Improving a minibinder, swap by swap

The target is a condensation domain-containing protein from Methylotuvimicrobium buryatense.

Target sequence: MAPSRNASIPLSYAQQRLWFLDQLEPDNPFYNIPVALRLTGRLDLAALTQSFAAIVNRHEILRTVFETGSDGVAVQTVRPNLAVEMEHIDLTGLEPGQDAAWQALCRQEAAKPFDLRNGPLIRARLLRLRDSAEQQDAVLLLTMHHIVR

Starting binder: DRYLFFVFNFDIIFPFRDGDGKIHYIHVEVLAGRADDDADADDEEWPRSFGEFIRRLFRDFFVEYLRARLLRAAKDDQ

Predicted structure:
């Protein structure tokens, strides 16, 4: 039986501060880091999905969860099999110039709280705006919690 | 509004040559924003190291995208 790579470890000082604030106000999105990228060109959606899975696999902090142990000491643990899927949202039915609809989705995503106890600490959404054979137009939303440092 | 998108000021074009020699590209425009523009100035090391983490994460993401796309193109060529 091989040793677990998921041993609990203490939080850094910066992580302890963010963990405390999350427990004080668990639904506060103030510590979300929303990133939006407009992608235009010939997109390979399977490659985008594979790329997201690869970065979640490579960066253990994105699969890390937080809890307070029975001794009152906060710890973090990497979850080796935490699935994080890229959500695809089909907005190709929107008329050109109806930017308010997908912009509202961007704001909703940015404001969605993270569950630091259960994870994951990153979300990905792909808003498909145009999808022709030679030209695609999409918005990639990547939202992280500040605690991922 | 209290939710702001952080904007990274870069455009990236990812050229990719398929098996037929046709060049494709993706133009990336950063629309990202932060919920608070007045980041905690008392933790200057934190904003700098976090910015570097974010940049590294996106570099890795697009490197993996290019790799996956090239592998799919090579597989289709065989």
């Amino acid at each position: 039986m091989a040793p677990s790579r998921n041993a609990s470890i203490p939080l850094s000082y910066a992580q302890q501060r963010l963990w405390f604030l999350d427990q004080l106000e668990p639904d506060n999105p103030f510590y979300n880091i929303p990133v939006a990228l407009r992608l235009t060109g010939r997109l390979d959606l399977a490659a985008l999905t594979q790329s997201f899975a690869a970065i979640v696999n490579r960066h253990e902090i994105l699969r890390t969860v937080f809890e307070t142990g029975s001794d009152g000491v906060a710890v973090q643990t990497v979850r080796p099999n935490l699935a994080v899927e890229m959500e695809h949202i089909d907005l190709t039915g929107l008329e050109p110039g109806q930017d308010a609809a997908w912009q509202a989705l961007c704001r909703q995503e940015a404001a969605k709280p993270f569950d630091l106890r259960n994870g994951p600490l990153i979300r990905a959404r792909l808003l498909r705006l145009r999808d022709s054979a030679e030209q695609q137009d999409a918005v990639l939303l990547l939202t992280m919690h500040h605690i991922v440092r | 509004d209290r939710y702001l998108f952080f904007v990274f000021n870069f455009d990236i074009i990812f050229p990719f040559r398929d098996g037929d020699g046709k060049i494709h590209y993706i133009h990336v425009e950063v629309l990202a924003g932060r919920a608070d523009d007045d980041a905690d100035a008392d933790d200057e090391e934190w904003p700098r190291s976090f910015g570097e983490f974010i940049r590294r994460l996106f570099r890795d993401f697009f490197v993996e995208y290019l790799r996956a796309r090239l592998l799919r193109a090579a597989k289709d060529d065989q």

All structures and outcomes here are computed predictions, and none has been measured in a lab.

Problem 1. The binder's I26, on its second strand, rests against target L43. How does the swap I26L compare with the starting design, which is the incumbent, or best design so far?

Solution. It is a better predicted binder and becomes the incumbent. The leucine reaches target L39 as well as L43, and binder Y25 gains a backbone hydrogen bond to target R42. Moving the side chain's branch outward probably suits this hydrophobic patch.

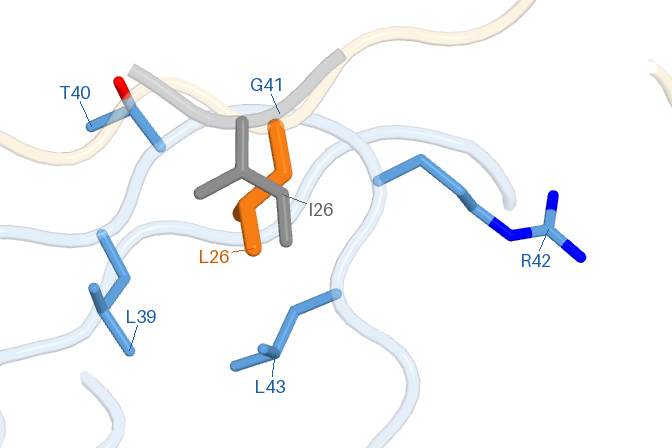
I26L beside target L39 through L43, with the old side chain gray, the new one orange and target residues blue. Here and below, any dashes link polar atoms that lie close in one sampled model; the discussion ignores those that don't recur across predictions.

Problem 2. On the strand, L31 has backbone bonding to target A36 and touches A36, L37, R38, W102 and V139. On the helix, F61 sits among target L48, S51, F52, I55 and L140. What does L31E+F61I do?

Solution. It is predicted to bind far worse and is dropped. No reliable pose emerges. A charge in mostly nonpolar surroundings or the loss of a well-enclosed ring could be responsible.

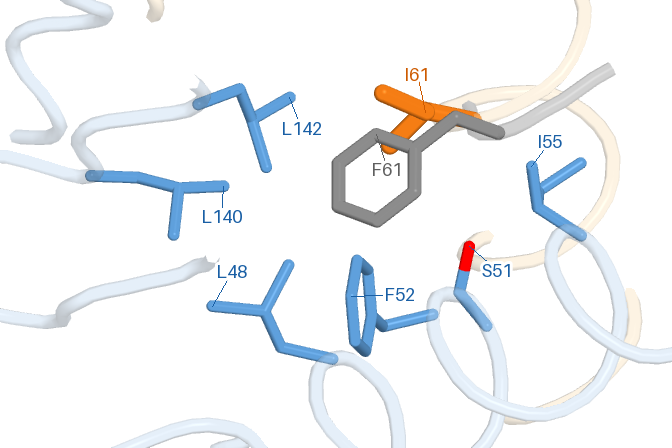
F61I among target L48, S51, F52, I55, L140 and L142.

Problem 3. F5, on the first strand, touches target V35, while E29, on the second, pairs its backbone with target R38. What comes of F5S+E29H?

Solution. Predicted binding is about the same, so the incumbent stays. The serine makes no lasting contact, while the histidine keeps the pairing and leans on target R38. Neither original side chain seems essential.

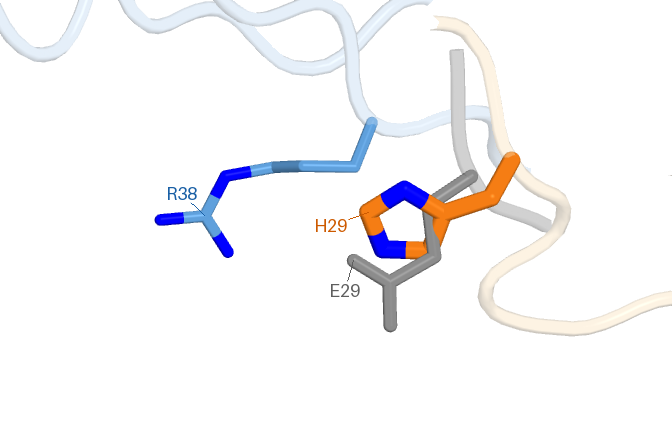
E29H beside target R38.

Problem 4. Besides the pairing at E29, the helix offers E45, whose hydrogen bond with target H146 involves backbone, and R69, which bonds to target R42's backbone and touches D44. How does E29K+E45S+R69K fare?

Solution. The predicted effect is negative, and the swaps are discarded. Binder K29 keeps the pairing, but S45 loses contact, and K69 trades the hydrogen bond for a salt bridge to target D44. The lost bonds may outweigh that bridge, though no swap is isolated.

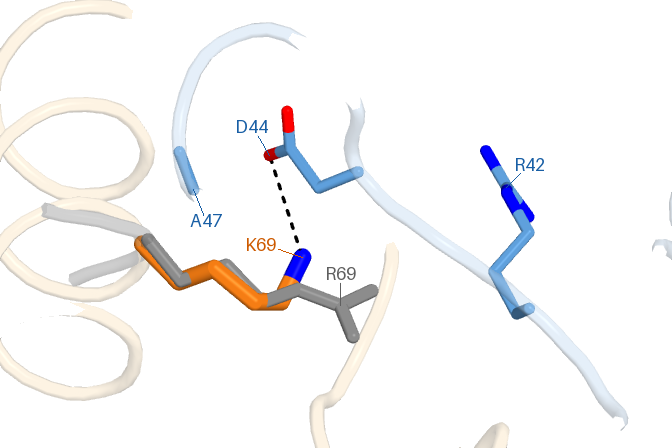
R69K near target R42, D44 and A47.

Problem 5. Strand residue V28 lies against target L37 and L39, helix residue I54 meets target M144, and R69 contacts target R42 and D44. What about V28A+I54R+R69M?

Solution. This is a poorer predicted binder, so the incumbent holds. All the new side chains merely graze the target. Thinner hydrophobic packing and the missing hydrogen bond are both plausible causes.

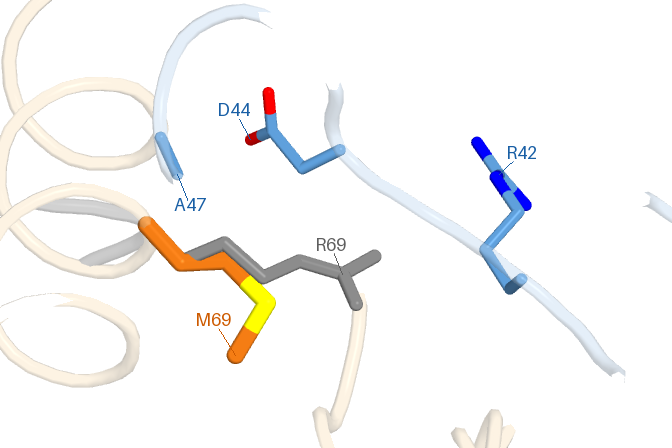
R69M near target R42, D44 and A47.

Problem 6. The binder's L26 nestles against target L39 and L43. What happens with L26Y?

Solution. The swap is predicted to weaken binding greatly and is rejected. The binder has no dependable pose. A bulky ring with a hydroxyl probably fits poorly where leucine sits well.

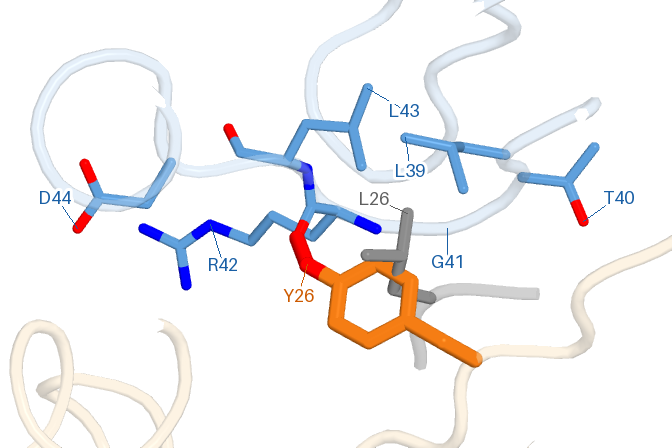
L26Y beside target L39 through D44.

Problem 7. On the second strand, Y25 shares backbone hydrogen bonding with target R42, and G33 has no stable contact. How does Y25R+G33L do?

Solution. It is predicted to bind better and becomes the incumbent. Binder R25 keeps the backbone link, and L33 reaches target P34 and C106. The pose shifts, with the binder's loop residues D18 and D20 forming salt bridges to target R42. Added nonpolar contact and charge pairing could both help, so neither swap earns sole credit.

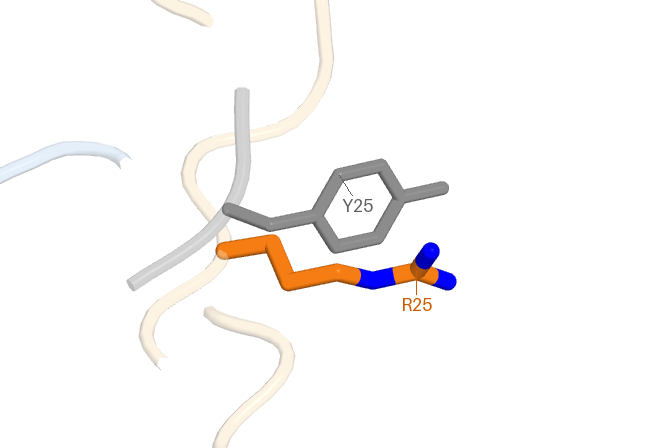
Y25R, with no target residue close enough to be drawn.

Problem 8. Strand residue A32 only brushes target P34, and helix residue A68 touches target A47 and Q50. What is the effect of A32L+A68V?

Solution. Predicted binding hardly changes, and neither swap is kept. The leucine skims target P34 and V35, and the valine keeps alanine's partners. The extra bulk apparently finds little to fill.

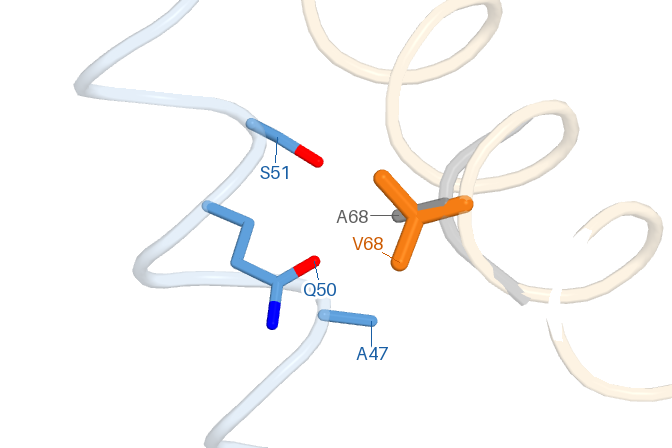
A68V near target A47, Q50 and S51.

Problem 9. Y3, on the first strand, has no regular partner. Helix residue Y65 hydrogen-bonds to target D44's backbone and lies against D44, A47 and L48. What does Y3E+Y65F bring?

Solution. It is predicted to bind worse and is set aside. Binder E3 is likewise out of contact, while F65 keeps target A47 and L48 but loses D44. The missing hydroxyl is the likelier cause, although the added charge cannot be excluded.

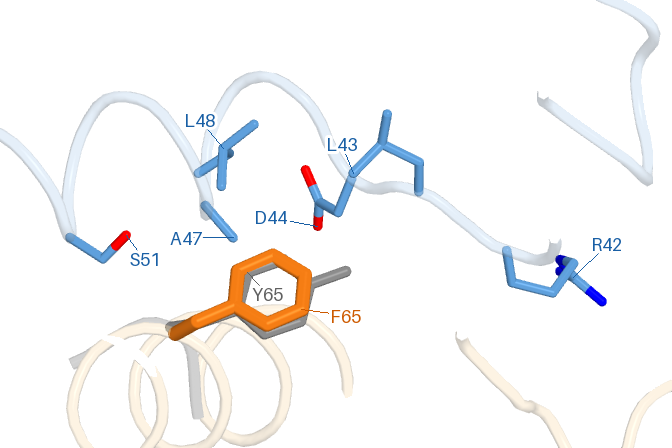
Y65F near target R42, L43, D44, A47, L48 and S51.

Problem 10. Helix residue D60 forms a salt bridge with target R58. How does D60E compare?

Solution. The predicted effect is roughly neutral, so the incumbent remains. The longer glutamate keeps the bridge, touches target I55 and hydrogen-bonds to H59. Either acid seems adequate, and extra contacts need not improve the prediction.

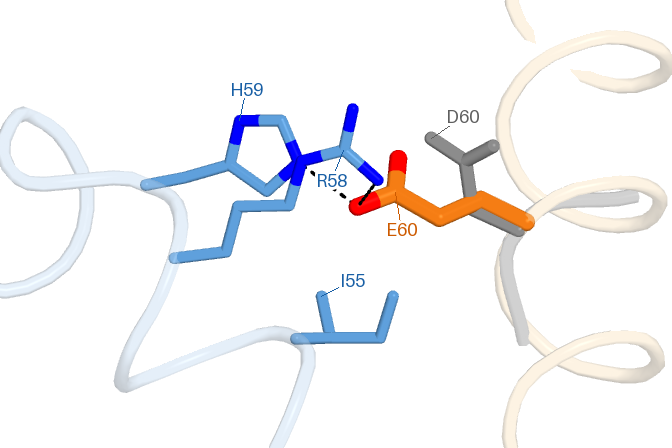
D60E beside target I55, R58 and H59.

Problem 11. Strand residue L31 now pairs with and rests on target A36. In the helix, L57 touches target M144 and D60 bridges to target R58. What follows from L31W+L57F+D60E?

Solution. The trio is predicted to strengthen binding, and all are carried forward. Binder W31 adds contact with target W102, F57 adds target I55, and E60 repeats its contacts from the previous trial. Since D60E alone changed little, the larger aromatic surfaces may be responsible, separately or in combination with it.

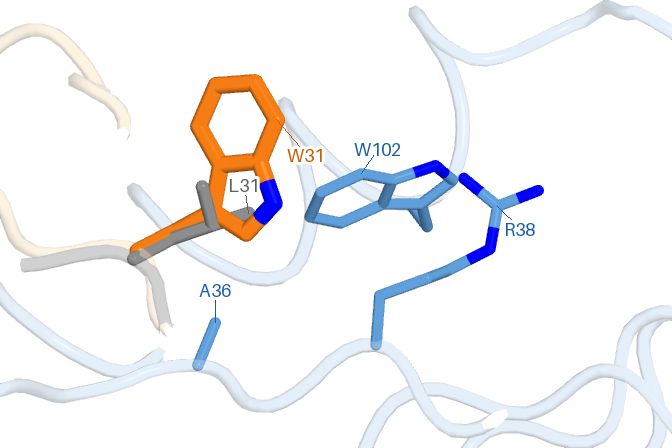
L31W near target A36, R38 and W102.

Problem 12. Loop residue H24 bonds to target R42's backbone and touches R42 and L43. On the helix, E60 engages target I55, R58 and H59, while R67 lies near the like-charged R58. How does H24L+E60F+R67D turn out?

Solution. It is a far poorer predicted binder and is abandoned. Binder L24 loses the hydrogen bond, F60 only grazes the target, and D67 finds no steady partner. Binder D20's bridge to target R42 also disappears. Stripping polar partners from these target arginines probably costs more than relieving a repulsion returns.

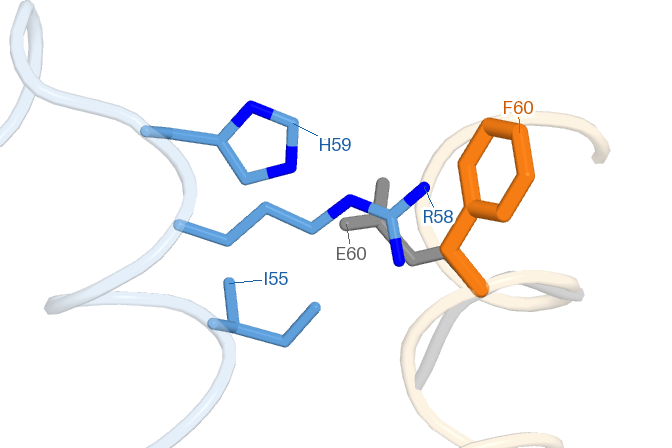
E60F beside target I55, R58 and H59.

Problem 13. Strand residue E29 pairs with and leans on target R38. Helix residue F50 covers target I33 and V35, and F57 covers target I55 and M144. What does E29Y+F50M+F57Y do?

Solution. The predicted effect is strongly negative, so the incumbent stands. Binder Y29 keeps only the pairing, M50 exchanges target V35 for R149, and Y57 adds target H59. Binder L4 also loses target W102, Q103 and C106. Disturbed packing is possible, but these contacts do not single out a cause.

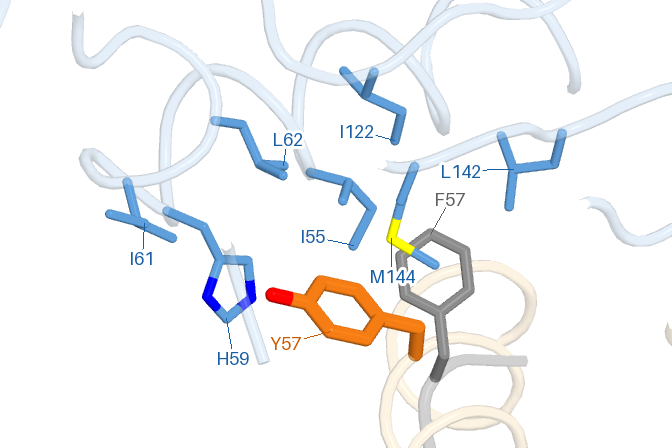
F57Y among target I55, H59, I61, L62, I122, L142 and M144.

Problem 14. On the strand, H27 pairs with target T40, and W31 touches target A36 and W102. Helix residue F57 meets target I55 and M144. What results from H27F+W31F+F57V?

Solution. It is predicted to bind about equally well and is not adopted. Backbone pairing survives, but binder F31 loses its side-chain packing and V57 falls out of contact. The contacts do not explain this tolerance, which cautions against calling W31 or F57 essential.

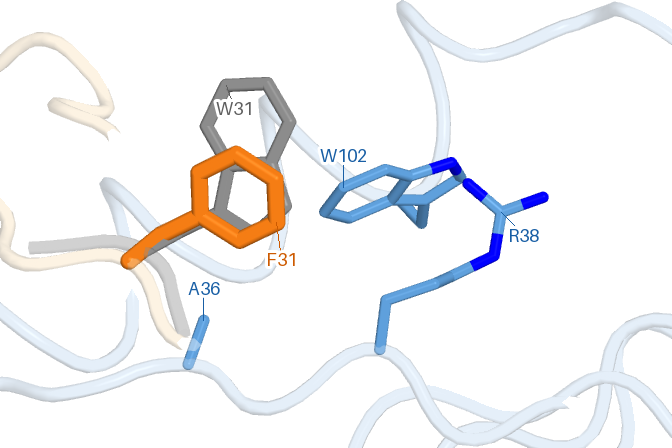
W31F near target A36, R38 and W102.

Problem 15. L26 still sits against target L39 and L43, but the binder around it has changed. How does L26Y fare in this setting?

Solution. Again it is predicted to bind far worse and is rejected. This time the tyrosine touches the same target residues, but binder L4 loses target Q103 and C106, and binder D18 loses its bridge to target R42. Accommodating the ring may unsettle the surrounding interface.

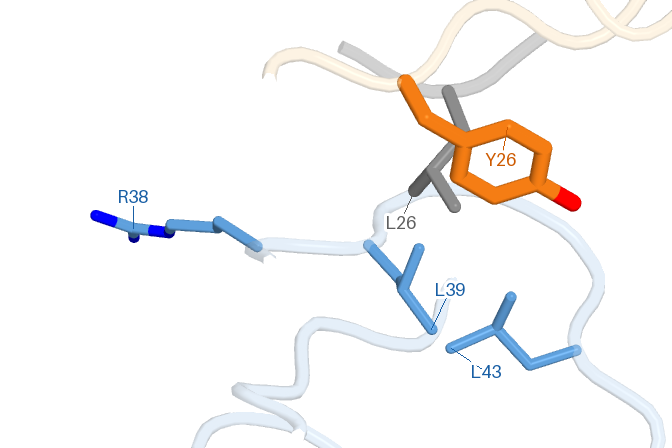
L26Y near target R38, L39 and L43, with the old binder laid onto the new pose.

Problem 16. Strand residue A32 makes glancing contact with target P34. What does A32L do alone?

Solution. Predicted binding is essentially unchanged, and the incumbent is retained. The leucine now rests on target V35, but as in trial 8, size here seems to matter little.

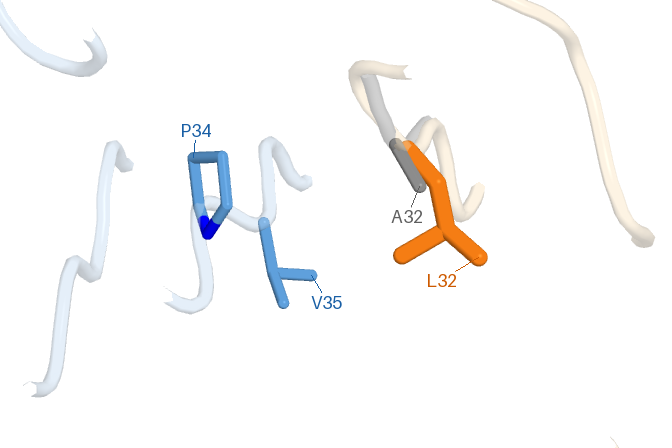
A32L beside target P34 and V35.

The overall best comes from trial 11 and is a far better predicted binder than the start, with a confidently modelled interface. It carries Y25R+I26L+L31W+G33L+L57F+D60E.

Final binder: DRYLFFVFNFDIIFPFRDGDGKIHRLHVEVWALRADDDADADDEEWPRSFGEFIRRFFREFFVEYLRARLLRAAKDDQ

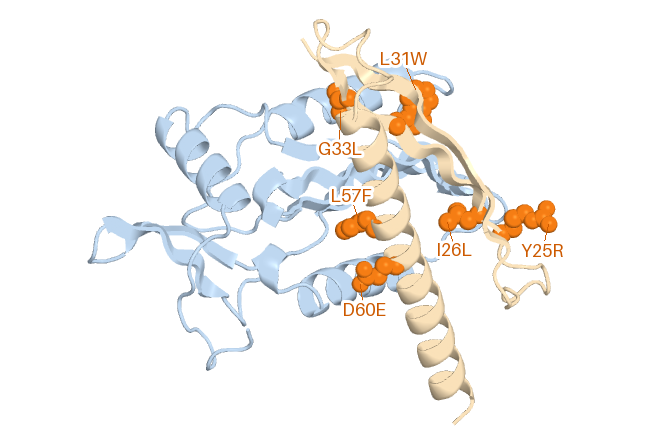
The final complex, with the target pale blue, the binder pale orange and side chains that differ from the start as orange spheres.

The predictions favor a binder strand that pairs its backbone with target A36, R38, T40 and R42. Along it, the clearest preference is leucine at binder position 26, against target L39 and L43. The best design also has nonpolar side chains at 28, 31 and 33, facing target L37, W102 and P34 respectively.

Beside the strand, the helix covers a hydrophobic surface, with binder F50, F58 and F61 meeting target residues including V35, L37, L48 and F52. Polar partners complete the interface: binder D18, D20 and H24 at target R42, either acid at binder position 60 for target R58, and binder Y65, R69 and R72 at target D44. Binder positions 5, 32 and 68 appear tolerant.

Above all, the predictions argue against tyrosine at binder position 26. With less certainty, because the swaps came in groups, they discourage shrinking binder V28 or F61, putting charge at 31 or 54, and removing the polar groups at 24, 60, 65 or 69.